User: The target is the 4-vinyl reductase 4VR domain-containing protein from candidate division MSBL1, with this sequence: MVAFEEVLEEGEGIIMRNVTFADLRKRLEDQYTRSVAATILFEVGQYCGERSASRLAEEEGVEGRELLSAIKNHKEGEGWAELDFETVDLDRGRGRIVAADCFEAKGYEESTEPICHFLRGYLSGALSHVTGSELVLEEEQCIAAGDRTCQFVLKKME
The starting binder is a 65-residue minibinder: NERLIRDFRRAEASYQKAQRDLAQLAAKALAEGDLELAEAFLNLRGRQEKRFVKYYRSFVRELAQ

Co-folded model of the target and the binder:
């Protein structure tokens, strides 16, 4: 696992506060509506997640469950969330991802619906890369909606 | 299957709202003469529709199990 301080010292990363990301999202919502911002955040996340998984696989020479573990370790080390992939079945494209302390939900206002559109996209893209199949996540529970954790369910697209 | 249907209805409602909003944003961009922005919204709308069609097919398959 790459140490967070080492990434910063090498000039390969930055520190961004949760509220800065929330402000970016609020501007998109104000400019284009909440529904359109959600669509954009999901699609951008999906692109980023696929690309990140691809780079990790190449750089670390891992695939399958090992690549999934690498994704978990990197995002946890970067402070995005504590991720639990225990019930994820890569062969069937099914399962549940639990995200505790999710940066996207913590920075956002109280909502009546799940709101982690970027992270939902990111994990969708990343897991699609891991499995070689098109997978999309739906968020069933969200910290911003009053739940204890953010929880995502995998759907295999065909 | 109650959870599966509930999740689908939520996704469908979100999809329909985004589709309407994107159409309106494209129309507004067109009225203002910003053809590139109008096209961008329509392209996004089309990509979202393709994803939803696949999602619907997945839902029907799961419901049949």
């Amino acid at each position: 696992m790459v140490a967070f301080e080492e990434v910063l010292e090498e000039g390969e990363g930055i520190i961004m506060r949760n509220v800065t990301f929330a402000d970016l999202r609020k501007r998109l919502e104000d400019q284009y509506t909440r529904s359109v911002a959600a669509t954009i955040l999901f699609e951008v996340g999906q692109y980023c997640g696929e690309r990140s998984a691809s780079r990790l696989a190449e750089e670390e020479g891992v695939e399958g469950r090992e690549l999934l573990s690498a994704i978990k370790n990197h995002k946890e080390g970067e402070g995005w969330a504590e991720l639990d992939f225990e019930t994820v079945d890569l062969d069937r494209g099914r399962g549940r991802i639990v995200a505790a302390d999710c940066f996207e939900a913590k920075g956002y206002e109280e909502s009546t619906e799940p709101i982690c559109h970027f992270l939902r996209g990111y994990l969708s893209g990343a897991l699609s890369h891991v499995t070689g199949s098109e997978l999309v996540l739906e968020e069933e529970q969200c910290i911003a909606a009053g739940d204890r954790t953010c929880q995502f369910v995998l759907k295999k697209m065909e | 299957n109650e959870r599966l249907i509930r999740d689908f209805r939520r996704a469908e409602a979100s999809y329909q709202k985004a589709q309407r909003d994107l159409a309106q944003l494209a129309a507004k961009a067109l009225a203002e003469g910003d053809l590139e922005l109008a096209e961008a919204f329509l392209n996004l709308r089309g990509r979202q529709e393709k994803r939803f069609v696949k999602y619907y097919r997945s839902f029907v398959r799961e419901l049949a199990q």
Where on the target does it sit?

Expert: Its two helices lie across a target helix that offers Y32, S35, V36, T39, I40, F42 and E43, then reach strands and loops carrying E113, E134, E138, E140, K155, K156 and E158. So the site is part greasy, part polar, and rich in negative charge. On the binder, L22, L25, F41 and L44 cover the greasy stretch, while basic residues such as R10, R47, R51 and K54 pair with target glutamates. All of this is modelled: the structures are computed, and each outcome is a predicted change in binding, not a measured one.

User: The first step is A18F+L44M+R51F. How does it compare with the starting design?

Expert: It is a far poorer predicted binder, so the start remains the incumbent. In the incumbent, A18 rests on the target's S35, L44 covers T39 and I40, and R51 lies along F42 while forming a salt bridge with E43. The triple mutant has no placement the model trusts, so its new contacts can't be read. Losing the positive charge opposite E43 may contribute, but three mutations came together and none can be singled out.

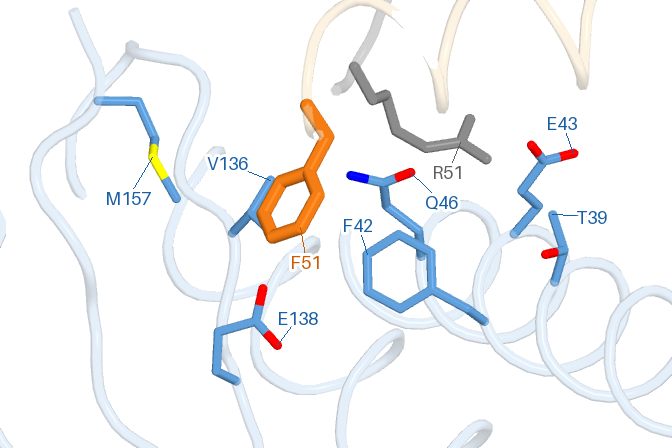
R51F beside the target's F42 and E43, with the old side chain in gray, the new one in orange and the target's residues in blue. In every panel, a dashed line is a polar contact in that particular model; the discussion ignores those that don't recur across predictions.

User: Next is L22A alone, in helix 1.

Expert: This too is a far poorer predicted binder, and the incumbent stays. L22 sits against the target's V36. Alanine keeps the greasy character but is much smaller, so it probably leaves V36 poorly covered. The model finds no dependable pose for the variant.

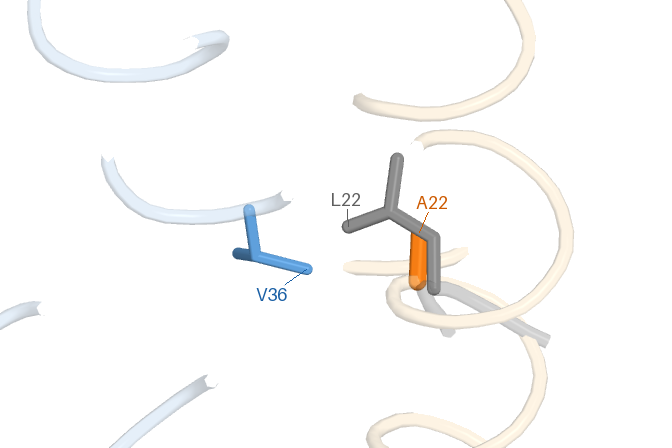
L22A near the target's V36, with the variant laid onto the earlier design's pose.

User: What about L25Y+F41Y, one mutation in each helix?

Expert: The pair makes a far poorer predicted binder, and it is not kept. L25 touches the target's Y32 and V36, and F41 also lies against Y32. Both changes bring a hydroxyl group into a greasy patch, which may cost more than the extra polarity returns. With no reliable pose and no single mutants, the blame can't be divided.

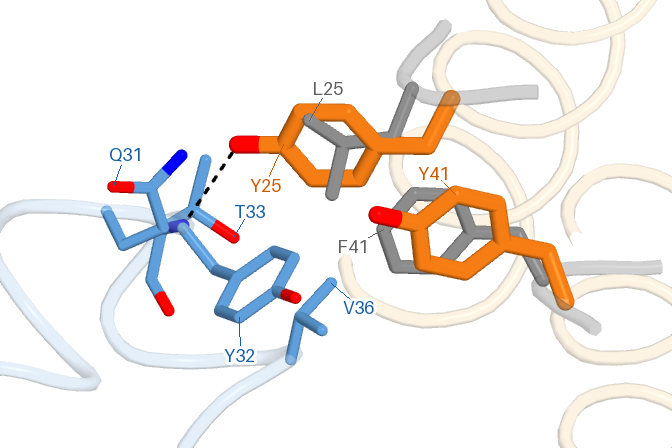
L25Y and F41Y around the target's Y32 and V36.

User: Then L4I+K17R+L44Q?

Expert: Again the result is a far poorer predicted binder, and the starting design is still the incumbent. L4 only grazes the target's K155, and K17 only grazes S35; L44 has the fuller contact, with T39 and I40. A polar glutamine suits I40 less well than leucine does, so L44Q is a plausible culprit, though not an isolated one. The variant's pose is too uncertain to show what replaces those contacts.

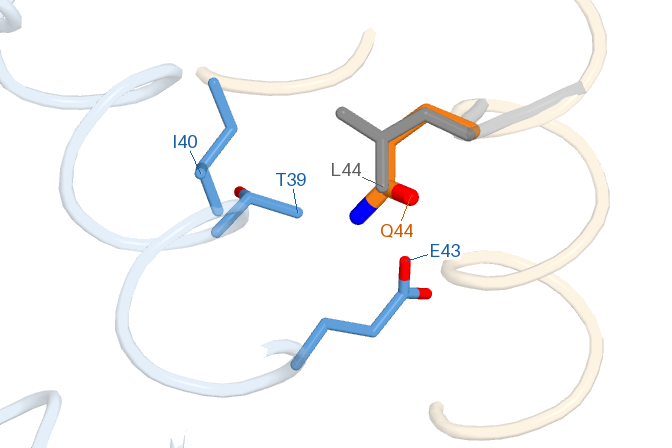
L44Q near the target's T39 and I40, with the variant laid onto the earlier design's pose.

User: Now R51F by itself.

Expert: On its own, R51F is a far poorer predicted binder, so arginine stays. R51 bridges to the target's E43 and lies along F42. Phenylalanine could in principle still meet F42, but it has no charge to offer E43, which is the likely loss. Here the mutation stands alone, so the drop does belong to it, even though the model can't place the variant securely.

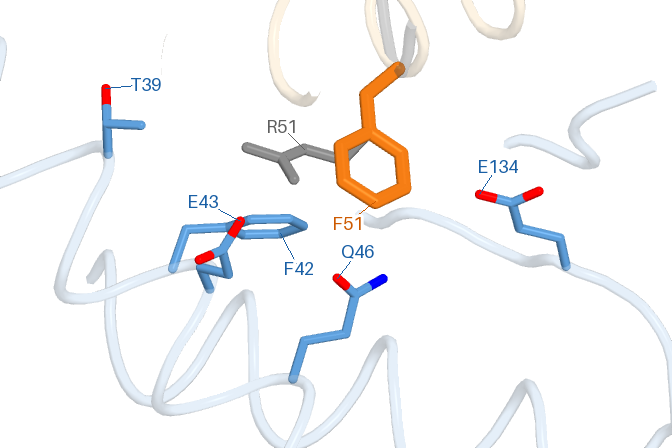
R51F near the target's F42 and E43, with the variant laid onto the earlier design's pose.

User: And A18F by itself?

Expert: A18F is a poorer predicted binder, though the drop is less severe than for R51F, and the incumbent holds. A18 is a small residue resting on the target's S35. Phenylalanine is far bulkier, and the likely problem is room between the two proteins. No trustworthy pose emerges to confirm that.

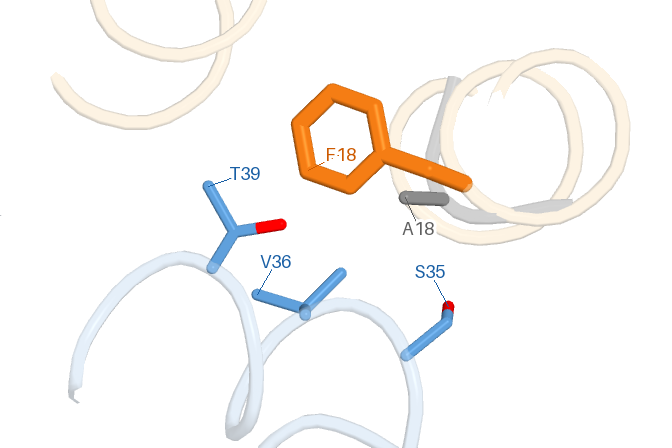
A18F beside the target's S35, V36 and T39.

User: The next step is D7N+S58A, one mutation in each helix.

Expert: This is a far better predicted binder and becomes the new incumbent, so N7 and A58 carry forward. D7 lies against the target's E140, negative beside negative. N7 keeps that contact, adds a hydrogen bond to E140 and has no charge to repel it. S58 gives up a hydrogen bond to the backbone of K156, and A58 rests on the side of K155 instead. Elsewhere, Y55 gains a hydrogen bond to E138, while R51, K54 and R61 each lose some packing. Relief of repulsion at position 7 is the natural explanation, but this step alone can't separate the two mutations.

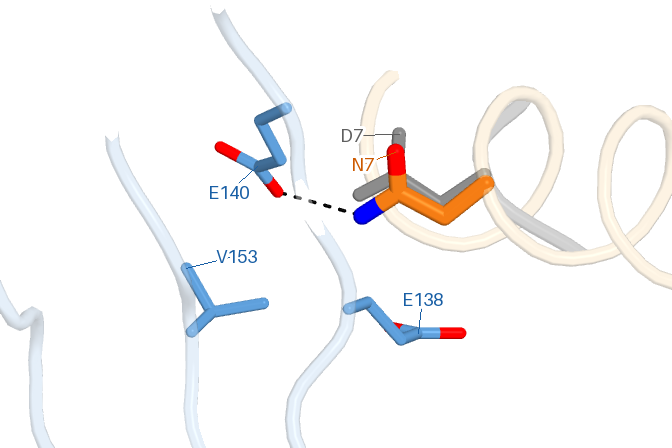
D7N near the target's E138 and E140.

User: On that new incumbent, what does K54L do?

Expert: It gives a poorer predicted binder, so K54 stays. The lysine forms a salt bridge with the target's E134. Leucine swaps that for contact with M157, a reasonable greasy partner, but it leaves E134 without its opposite charge, which is probably the larger effect. Several neighbouring contacts also shift, among them R3 losing its packing against E140.

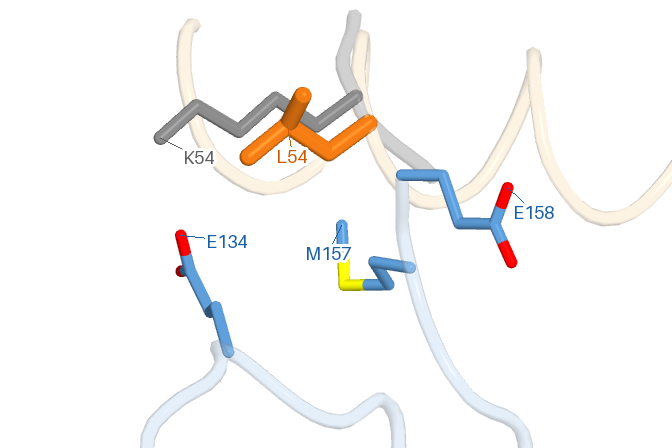
K54L near the target's E134 and M157.

User: L30Q, near the end of helix 1?

Expert: L30Q is a better predicted binder, and Q30 joins the incumbent. Neither L30 nor Q30 has a steady contact with the target, and the only listed change is that A58 loses its packing against K155. The contacts therefore don't explain the gain. Any benefit may come through the binder itself, but that is a guess.

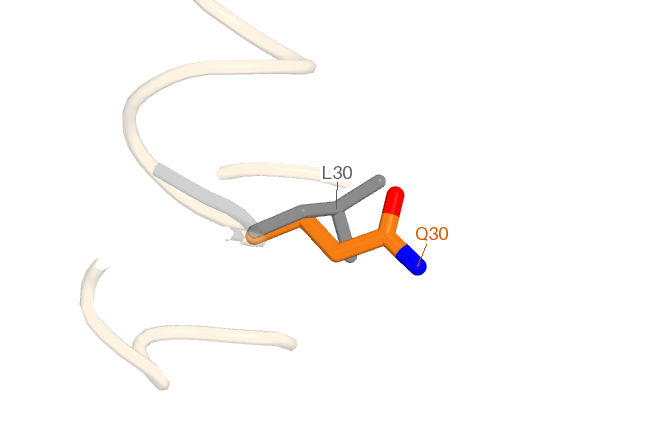
L30Q, with no target residue close enough to be drawn.

User: Next, F41V+L44K+R51Y, all in helix 2.

Expert: The combination is a far poorer predicted binder and is dropped. F41 covers the target's Y32, L44 covers T39 and I40, and R51 pairs with E43. The step shrinks the first, puts a charge on the second and removes the charge from the third. Each could plausibly hurt, but they can't be told apart, and the pose is unreliable.

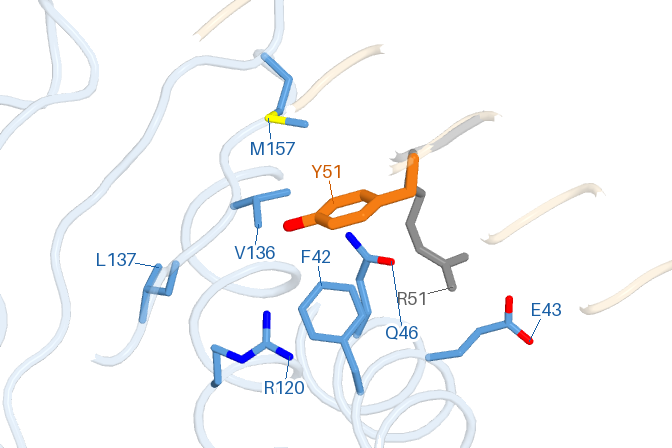
R51Y around the target's F42 and E43, with the variant laid onto the earlier design's pose.

User: L22A again, this time on the current incumbent?

Expert: Here it is about an equal predicted binder, so L22 is retained. A22 has only a faint contact with the target's V36. D21 gains a hydrogen bond to S35 and R51 packs against E43, while A18 and Q48 lose contacts with S35 and T39. Those gains may offset the losses. The same mutation was far poorer on the starting design, so its cost seems to depend on the rest of the binder.

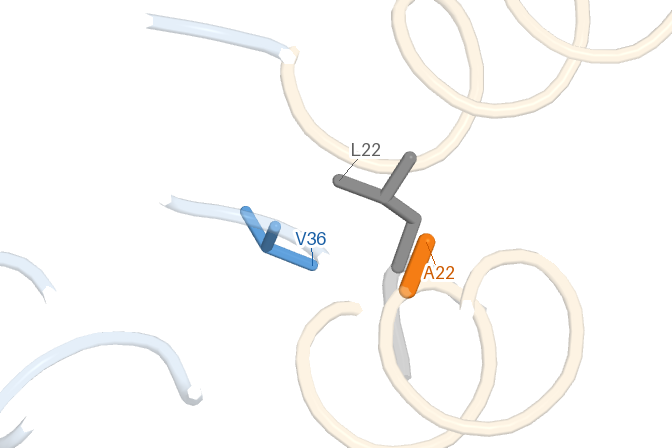
L22A near the target's V36, on the improved design.

User: And N7D, which puts the original aspartate back?

Expert: It is a far poorer predicted binder, so N7 stays. The aspartate still lies against the target's E140, but the hydrogen bond is gone and two negative charges face each other again. Y55 also loses its hydrogen bond to E138. Because only position 7 changes here, this is the evidence the earlier pair lacked: asparagine matters a great deal, and repulsion from E140 is the likely reason.

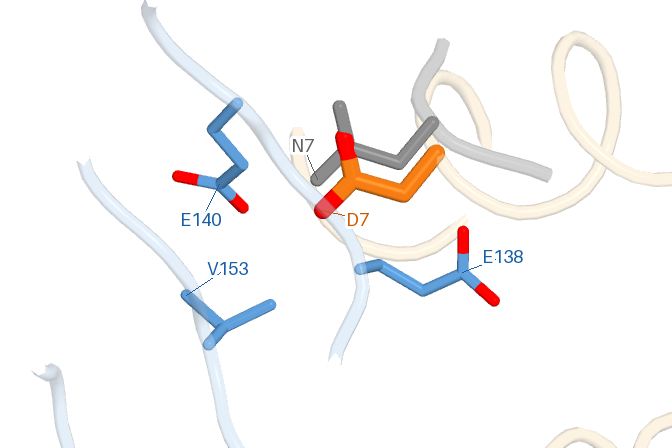
N7D near the target's E138 and E140.

User: Then F8Y+K17Q+Q65E?

Expert: Together they make a better predicted binder and the new incumbent, carrying Y8, Q17 and E65. Position 8 has no steady target contact before or after. Q17 rests on the target's S35, as K17 did. The clearest change is at the binder's tail, where Q65 only brushed R94 and E65 forms a salt bridge with it. Opposite charges make that a likely contributor, but the three mutations aren't separated.

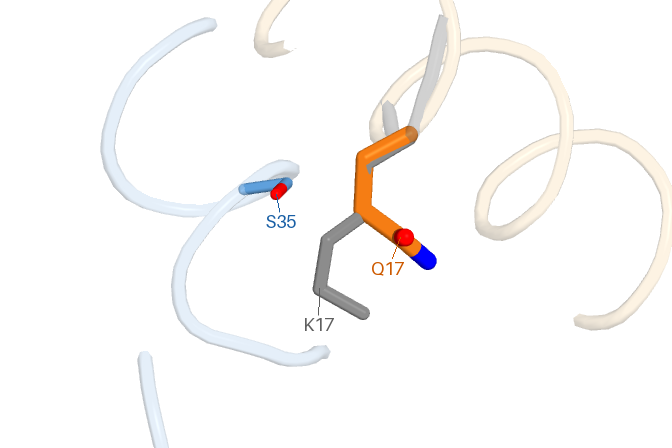
K17Q beside the target's S35.

User: A18F on this incumbent?

Expert: It is a poorer predicted binder here as well, and A18 is kept. This time the pose is readable: F18 reaches the target's S35, V36 and T39, more than alanine touches. Yet L22 loses V36, L44 loses T39 and R47 loses its packing on E43. The bulky ring seems to gain its contacts at its neighbours' expense.

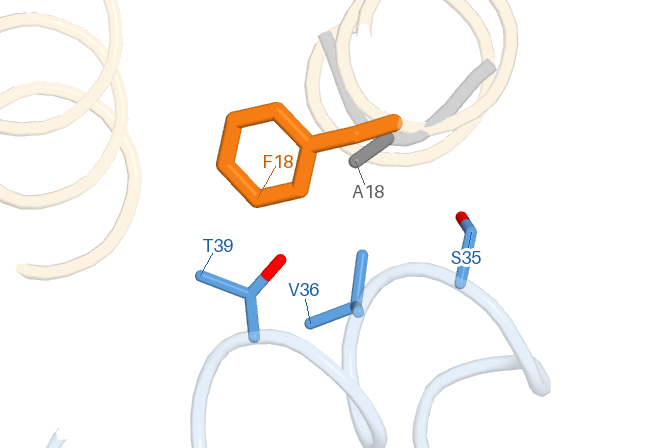
A18F among the target's S35, V36 and T39.

User: What happens with S14A+A18F+R51F?

Expert: The triple is a far poorer predicted binder, and the incumbent is unchanged. S14 lightly touches the target's S35, A18 rests on that same residue, and R51 bridges to E43. F18 and F51 have each done poorly alone, so crowding and a lost charge are both plausible causes. Without a dependable pose, their shares here, and that of S14A, stay unknown.

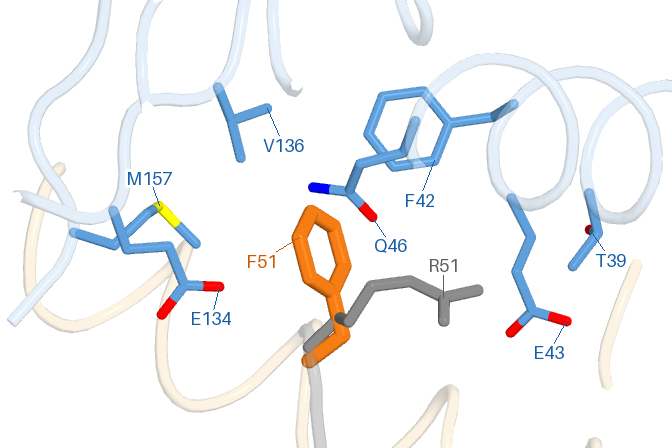
R51F near the target's E43 and F42, with the variant laid onto the earlier design's pose.

User: And A58Q?

Expert: A58Q is about an equal predicted binder, so A58 remains. Alanine rests on the target's K155, whereas glutamine moves to M157. N7 gains packing on E138, but R10 loses its salt bridge with E113 and R61 its hydrogen bond to the backbone of K156. The longer side chain brings a new contact without a clear net gain.

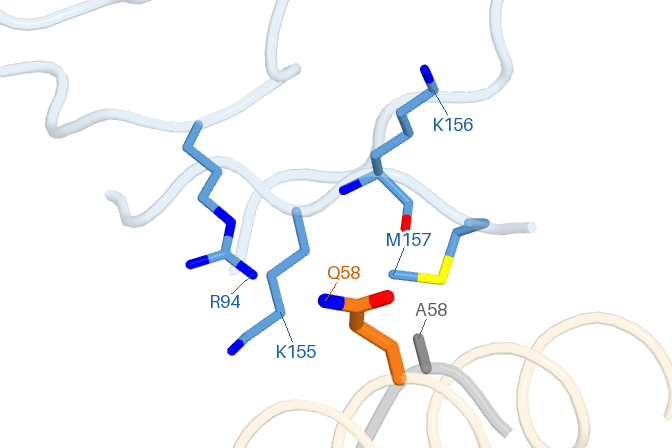
A58Q near the target's K155, K156 and M157.

User: Which design is the overall best, and how does it differ from the start?

Expert: It is the incumbent from F8Y+K17Q+Q65E, which also carries D7N, S58A and L30Q. It is a far better predicted binder than the start, with this sequence: NERLIRNYRRAEASYQQAQRDLAQLAAKAQAEGDLELAEAFLNLRGRQEKRFVKYYRAFVRELAE

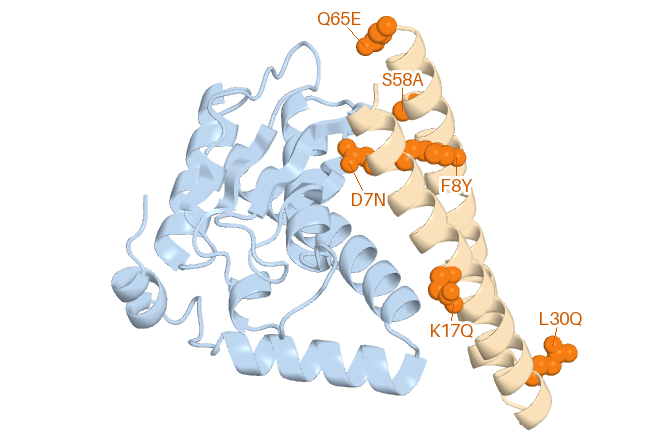
The whole final complex, with the target in pale blue, the binder in pale orange and the side chains that differ from the start as orange spheres.

User: So what does this target want from a binder?

Expert: The predictions favor matching its charges first. Position 7, facing E140, wants a neutral side chain that can hydrogen-bond; asparagine does well there and aspartate does not. Position 51 wants arginine for E43, since phenylalanine fails alone and aromatic replacements fail in every combination tried. Position 54 wants a basic residue for E134 rather than leucine. A glutamate at 65 to meet R94 looks helpful, though it was only tested in company.

Against the helix from Y32 to I40, the modelled interface relies on L22, L25, F41 and L44. Keeping 25, 41 and 44 greasy is sensible, but their replacements were never tested alone. L22 is less clear-cut: trimming it is costly in the start and nearly neutral later. Position 18 should stay small, because phenylalanine is poorer in both backgrounds.

Position 58 accepts alanine or glutamine about equally, and L30Q helps for reasons the contacts don't show. The main things to avoid are negative charge beside E140, loss of the basic partners of E43 and E134, and bulk at position 18.